The target is the molybdopterin synthase catalytic subunit from a Leptospiraceae bacterium.

Target sequence: MKPFETAVKNPTIYARISDQALDSGELDRFCADDDRSGGQVLFRGVVRGSADGRAVARLEYEVHEAIAVNTMRTILQEVAASSALHFAGAIHRGGVVLPGQPAVLVLTAARHRRAAYQANEAIIHRIKHEAPIWKKEVFVDGTHRWGHNCEH

Starting nanobody, numbered sequentially: QVQLQESGGGLVQAGGSLRLSCAKSGRGFSISLMGWFRQAPGKEREFVAAIIWSNGNTNYADSVKGRFTILRDKGMNTAYLQMNSLEPEDTAVYYCAAKVRYRDSSAGAEFWGQGTQVTVSS

The two are predicted to dock like this:
Amino acid sequence: MKPFETAVKNPTIYARISDQALDSGELDRFCADDDRSGGQVLFRGVVRGSADGRAVARLEYEVHEAIAVNTMRTILQEVAASSALHFAGAIHRGGVVLPGQPAVLVLTAARHRRAAYQANEAIIHRIKHEAPIWKKEVFVDGTHRWGHNCEH
Amino acid sequence: QVQLQESGGGLVQAGGSLRLSCAKSGRGFSISLMGWFRQAPGKEREFVAAIIWSNGNTNYADSVKGRFTILRDKGMNTAYLQMNSLEPEDTAVYYCAAKVRYRDSSAGAEFWGQGTQVTVSS
């Protein structure tokens, strides 16, 4: 890879918090008929039915929508610039999310797949660690704990 | 384990100032985000402010912009909330929250403090 291969001017950035079930079509539309992007990567973070051997009843996300969107937009903008993305988008659930439901979607589009993959991983990593989105895990036995992130 | 210790709460007259502190302890952890939430009696907990540890970027709830400032001291693993021009509506228990990463890992966890009372008299 050449160290000065050009950055993409004005990448498209999309960020949203949703109280409704997530739909990848909301992101896919930004890449429709895009003949510049040979690599498009969608990450879907799905709520698992167990955590550390304990049955999960639900996740409850504590989110301030405007602040979370602004933080996610900043992350997306910074990664898109450094990775020459044509598109970077993320949608995160707020509120209650059940096992089997997606909690987050991240779509990246770039000229080639390597950049799209690497950027996608960087985006989700930064969202999990930097966005003011707190996850409460509520277990079937009635107990709860605040967020515990394994490497994803 | 990580522990968060809040301090600095108390009683103050309207128009006054307080500074809250939140110190993180625990070996093998690095802070990625620190913030404050508050909960008034009979209300749901609400976001107040947060600071991204690596770059210092801040976010504030609209209700506190211009009056509250969140600051960090990376050397002390401590975040501060400077609260100026306090109003009776700011009366609440203030909770520190942190996202941390385990050393040499992308795995992380979220922690909350026990809370500190702020009371603003009219």
């Amino acid at each position: 890879m050449k160290p000065f291969e050009t950055a993409v001017k004005n990448p498209t950035i999309y960020a949203r918090i949703s109280d409704q079930a997530l739909d990848s079509g909301e992101l896919d539309r930004f890449c429709a008929d895009d003949d510049r992007s040979g690599g498009q990567v969608l990450f879907r973070g799905v709520v698992r039915g167990s955590a550390d051997g304990r049955a999960v009843a639900r996740l409850e996300y504590e989110v301030h929508e405007a602040i979370a969107v602004n933080t996610m937009r900043t992350i997306l903008q910074e990664v898109a610039a450094s990775s020459a993305l044509h598109f970077a988008g993320a949608i995160h659930r707020g509120g209650v999310v059940l096992p089997g439901q997606p909690a987050v979607l991240v779509l990246t589009a770039a000229r080639h797949r390597r950049a799209a993959y690497q950027a996608n991983e960087a985006i989700i990593h930064r969202i999990k660690h930097e966005a003011p989105i707190w996850k409460k895990e509520v277990f079937v036995d009635g107990t709860h704990r605040w967020g515990h992130n394994c490497e994803h | 384990q990580v522990q968060l210790q809040e301090s600095g709460g108390g009683l103050v007259q309207a128009g006054g100032s307080l500074r809250l502190s939140c110190a993180k302890s625990g070996r093998g952890f690095s802070i990625s985000l620190m913030g404050w939430f508050r909960q008034a009696p009979g209300k749901e907990r609400e976001f107040v402010a947060a600071i991204i540890w690596s770059n210092g970027n801040t976010n504030y709830a609209d209700s506190v912009k211009g009056r509250f400032t969140i600051l960090r001291d990376k050397g002390m693993n401590t975040a501060y909330l400077q609260m100026n021009s306090l109003e009776p509506e700011d009366t609440a228990v203030y909770y520190c929250a942190a996202k941390v990463r385990y050393r040499d890992s992308s795995a992380g966890a979220e922690f909350w403090g026990q809370g500190t009372q702020v009371t603003v008299s009219s």

All structures and effects of mutations here are computed predictions, not measurements.

## Step 1: K99G, S106D, E110D

Relative to the starting nanobody, our first reference, the CDR3 mutations K99G, S106D and E110D make the predicted interaction much weaker. In the reference, binder K99 hydrogen-bonds to the backbone of target K128, A131 and I133, while binder S106 bonds to target H129 and E151, and binder E110 rests against target W134. The variant cannot be placed reliably. Losing the lysine side chain is a plausible cause, although the three changes cannot be separated.

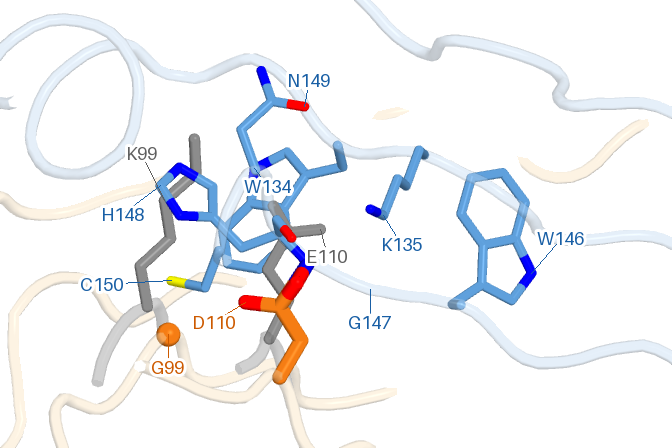
E110D and K99G near target W134, K135 and G147, with old side chains gray, new ones orange and target residues blue. In every panel, a dashed line is a polar contact in that particular model; the discussion ignores those that don't recur across predictions.

## Step 2: L33A, S106P

L33A in CDR1 and S106P in CDR3 push predicted binding downward. Leucine lies against target E130 and W134, whereas the small alanine only grazes target E130 and P132. Proline, lacking both a hydroxyl and an amide hydrogen, keeps neither of serine's hydrogen bonds. The nanobody also shifts, so the cost may extend beyond these sites.

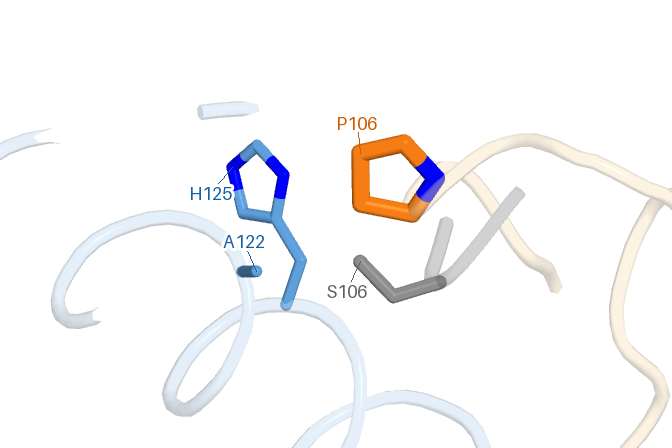
S106P near target A122 and H125, with the old binder laid onto the new pose.

## Step 3: S32W, Y102F, G108A

With S32W in CDR1 and Y102F and G108A in CDR3, affinity is expected to fall sharply. Binder S32 and G108 originally hydrogen-bond to the target backbone at H129 and N149, respectively, while binder Y102 hardly engages. No dependable pose emerges for the variant; perhaps larger side chains obstruct these close approaches.

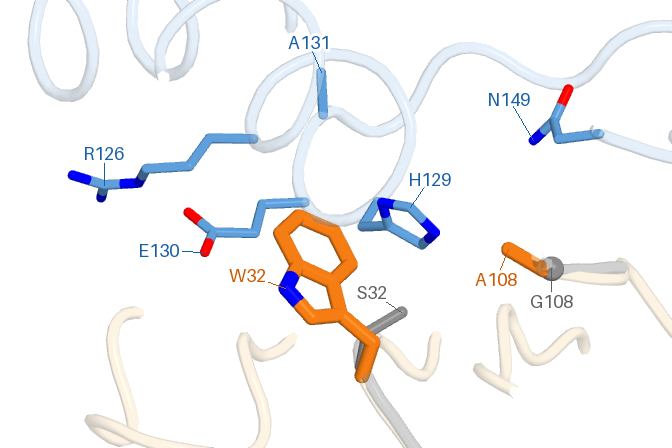
G108A and S32W near target H129, E130 and N149, with the variant laid onto the reference pose.

## Step 4: S32Y, N59Q

Of the reference and the S32Y/N59Q variant, the better predicted binder is the reference, by far. Its CDR2 residue N59 touches target I67 and hydrogen-bonds to target T71. Glutamine may overreach that partner, or tyrosine may crowd the serine's site, but the variant's placement is too uncertain to tell.

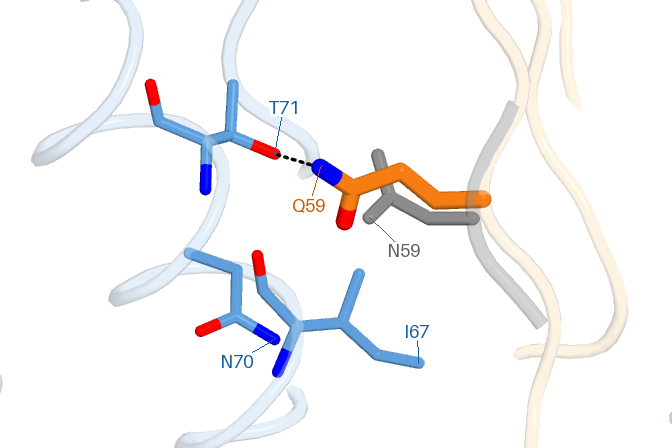
N59Q beside target I67, N70 and T71.

## Step 5: L33V, N57D

Relative to the reference, L33V in CDR1 and N57D in CDR2 make the modelled interaction stronger. Valine keeps leucine's contacts with target E130 and W134 and adds P132, suggesting that a compact hydrophobic group suits this patch. Binder residue 57 goes from skimming target T74 to resting on target I67.

The pose also shifts: a salt bridge from binder E44 to target K136 replaces one from binder R45 to target E62. Neither mutation can take sole credit, and both enter the new reference.

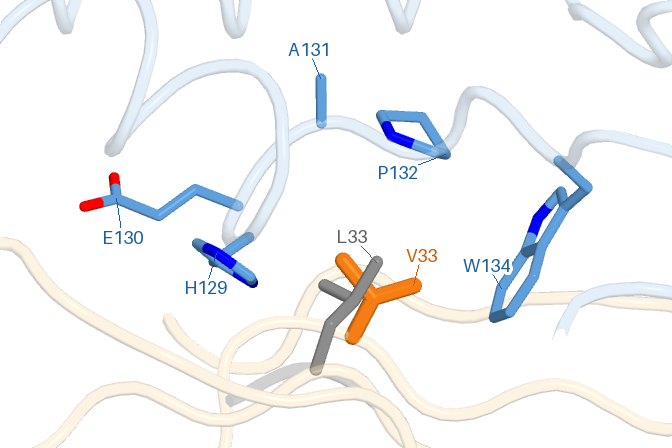
L33V beside target E130, P132 and W134.

## Step 6: K99W, Y102F, G108S

Together, K99W, Y102F and G108S in CDR3 push predicted binding steeply downward. Tryptophan cannot reproduce lysine's cluster of hydrogen bonds, and phenylalanine lacks the hydroxyl of binder Y102, a residue that now bonds to target E151. Serine may disturb the backbone bond from binder G108 to target H152. Without a reliable pose, these explanations remain inferences.

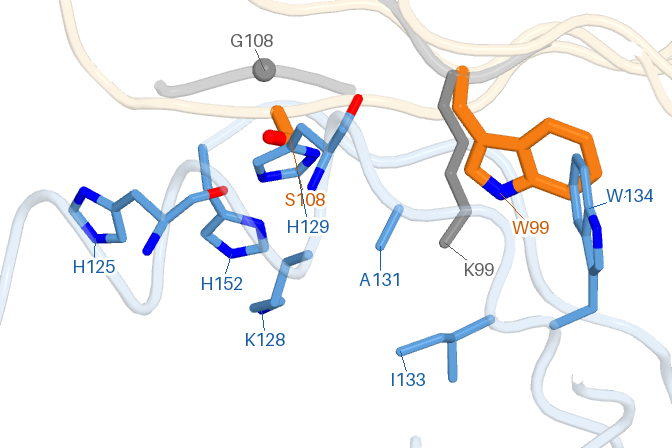
K99W and G108S near target K128, A131, I133 and H152, with the variant laid onto the reference pose.

## Step 7: N55Q, V100Q

Given N55Q in CDR2 and V100Q in CDR3, affinity is predicted to decrease greatly. Binder residue 55 trades a faint contact with target N70 for one with T74, and residue 100 gains a hydrogen bond from its backbone to target H129. The damage may be indirect, since binder V33 and R101 both lose packing against target E130, and R101 against target R126 too.

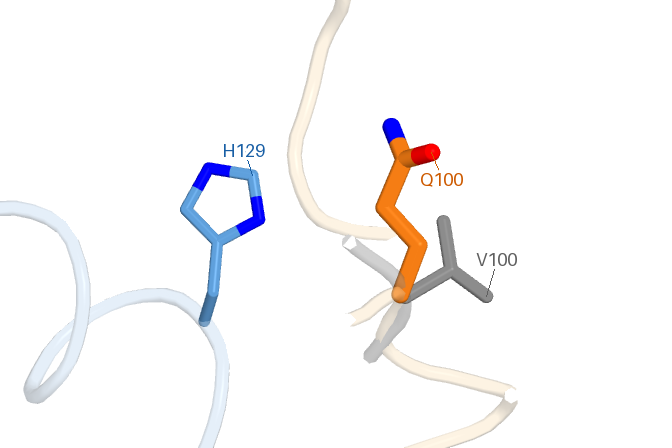
V100Q beside target H129.

## Step 8: V33I, G108L

Between the reference and the V33I/G108L variant, the prediction strongly favors the reference. The variant has no well-defined pose. Isoleucine is a modest enlargement beside target P132 and W134, whereas leucine adds bulk and restricts the backbone where CDR3 bonds to target H152. The glycine replacement is therefore the likelier cause, though it is not tested alone.

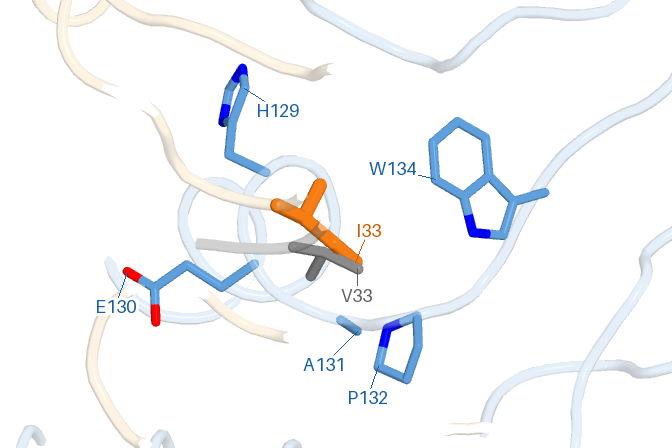
V33I beside target E130, P132 and W134.

## Step 9: R101N, A107H

Compared with the reference, R101N and A107H in CDR3 make the predicted interaction neither clearly stronger nor weaker. Arginine forms a salt bridge with target E130 but sits near the positive target R126. Neutral asparagine hydrogen-bonds to E130 instead, so lost attraction and relieved repulsion may cancel. Binder residue 107 stays peripheral, and the reference is retained.

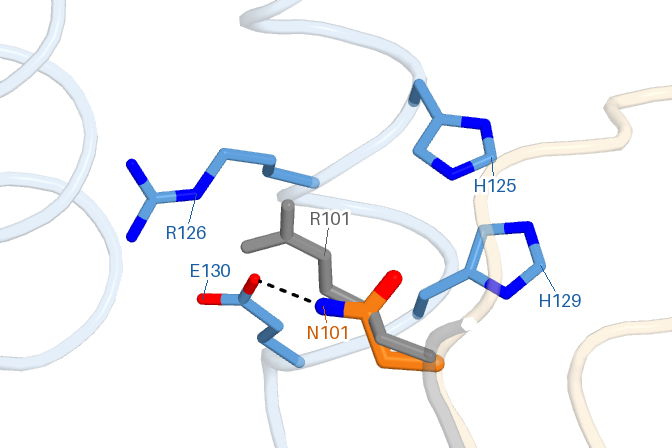
R101N near target R126 and E130.

## Step 10: R101Y, A107V, A109I

The CDR3 mutations R101Y, A107V and A109I drive computed binding far downward. Tyrosine lies against target H129 but gives up the salt bridge, and valine finds no stable partner. Isoleucine loses alanine's backbone hydrogen bond to target H129 and its packing against target E151. The added hydrophobic bulk seems to unseat the loop.

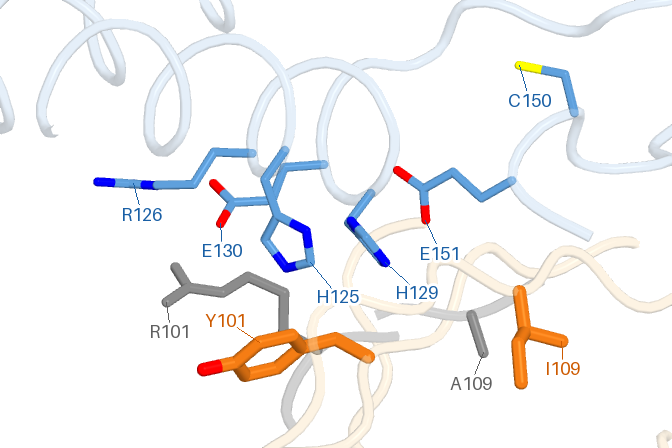
R101Y and A109I near target H129, E130 and E151.

## Step 11: K99W, S106G

With K99W and S106G in CDR3, affinity is expected to drop steeply. The lysine's ammonium group is again removed, along with a serine that touches target A122 and hydrogen-bonds to target H125. Either loss could loosen the loop, and the variant cannot be positioned with confidence.

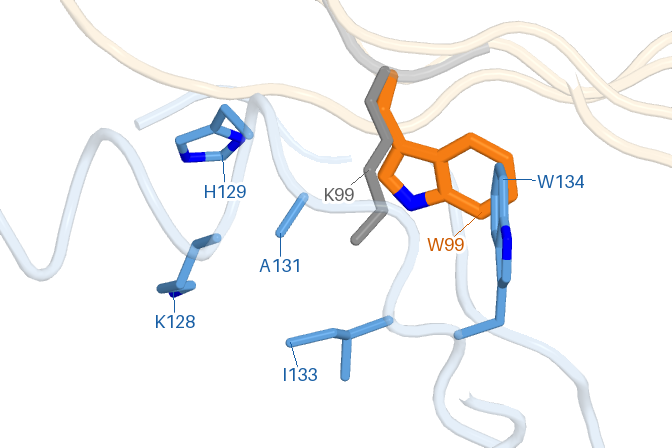
K99W near target K128, A131 and I133, with the variant laid onto the reference pose.

## Step 12: I52V, T58A, S106T

Of the reference and the I52V/T58A/S106T variant, the better predicted binder is the variant. In CDR2, V52 keeps isoleucine's contact with target P132 but releases target I67, which binder residue 58 only brushes before and after. In CDR3, T106 gives up the hydrogen bond to target H125 and nestles against target A122 and R126; its extra methyl group may suit this helix surface.

Elsewhere, binder A50 gains contact with target W134, while binder V33 leaves target E130. Individual contributions are unresolved, and all three mutations pass into the reference.

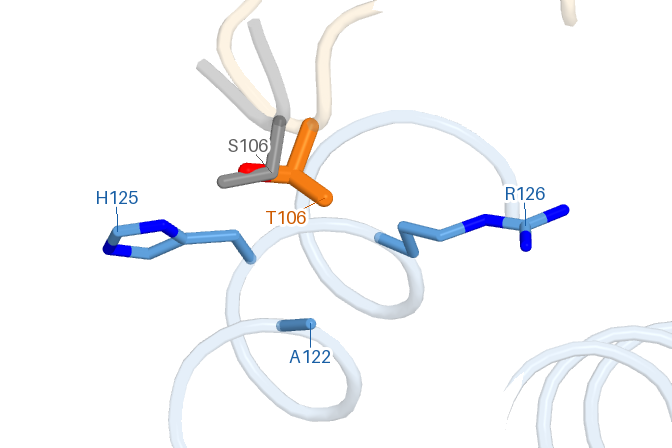
S106T beside target A122, H125 and R126.

## Step 13: A107N, A109N, F111E

Relative to this reference, A107N, A109N and F111E make the modelled interaction weaker. These CDR3 positions begin with only glancing contacts around target H129, N149 and C150, and gain nothing. Binder V52 and T106, however, lose their packing, suggesting that peripheral residues help position the rest of the interface.

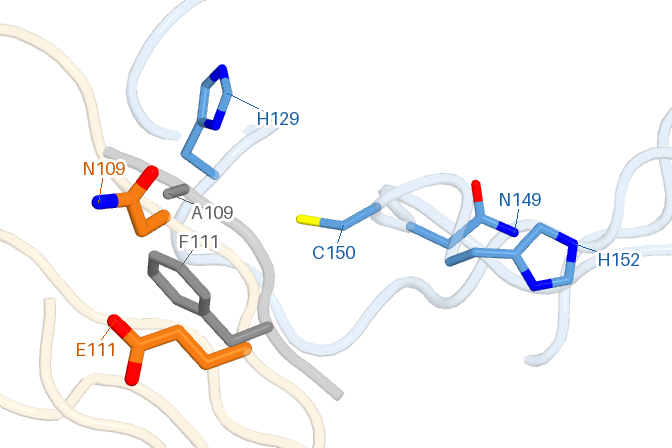
A109N and F111E near target H129, N149 and C150.

## Step 14: G35K, A97I, T106N

G35K in CDR1, with A97I and T106N in CDR3, pushes predicted binding sharply downward. Binder G35 and A97 both lie by target W134, where larger residues may leave no room for its ring. Asparagine also lacks threonine's methyl group. No trustworthy pose is available to distinguish these effects.

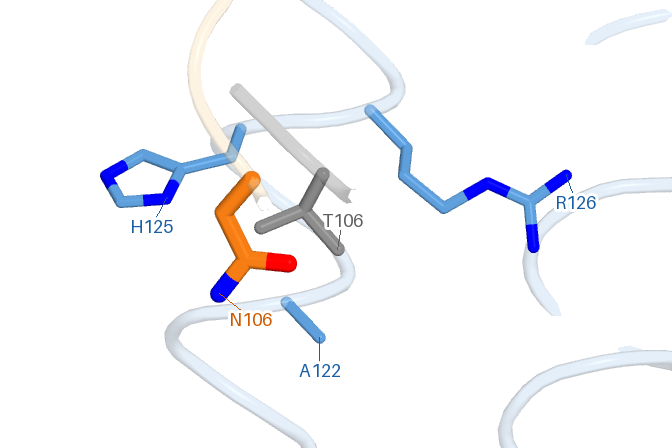
T106N near target A122, H125 and R126, with the variant laid onto the reference pose.

## Step 15: S32L, K99L

Given S32L in CDR1 and K99L in CDR3, affinity is predicted to decrease greatly. Both original residues hydrogen-bond to the target backbone between K128 and I133. Leucine's side chain cannot do so, which may explain why no convincing complex emerges.

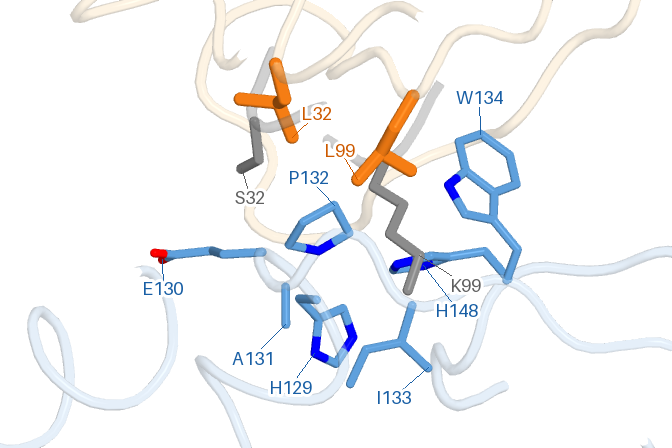
K99L and S32L near target H129, A131 and I133.

## What the predictions favor

The best design carries L33V, I52V, N57D, T58A and S106T. Its interface is confidently modelled, and it is predicted to bind far better than the starting nanobody.

Final sequence: QVQLQESGGGLVQAGGSLRLSCAKSGRGFSISVMGWFRQAPGKEREFVAAIVWSNGDANYADSVKGRFTILRDKGMNTAYLQMNSLEPEDTAVYYCAAKVRYRDSTAGAEFWGQGTQVTVSS

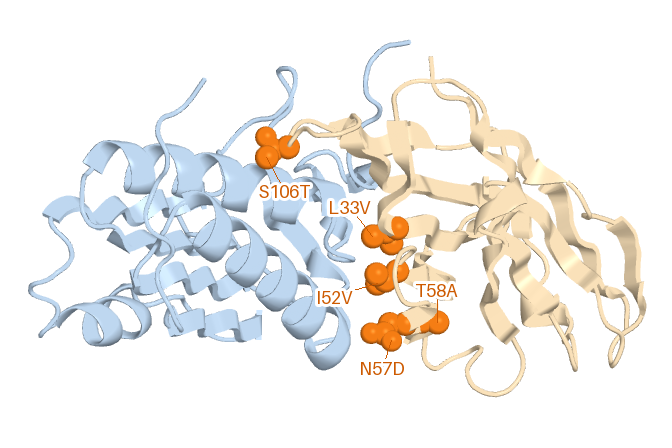
The final complex, with the target pale blue, the binder pale orange and side chains that differ from the start as orange spheres.

The predictions favor a hydrophobic surface around target P132, W134 and W146, built from the binder's compact V33, A50, V52 and A97 and its framework aromatics F37, F47 and W112. Polar binder residues complete the fit: K99 and S32 bond to the target backbone, acidic E44 pairs with target K136, and D57 and N59 cover target I67. Binder position 101 appears to suit a polar partner for target E130, and position 106 a small threonine against the helix.

The predictions disfavor combinations that replace binder K99, enlarge S32 or G108, crowd target W134, or remodel CDR3 around binder A109. Because every step changes several residues, these preferences are firmer for the combinations than for any single mutation.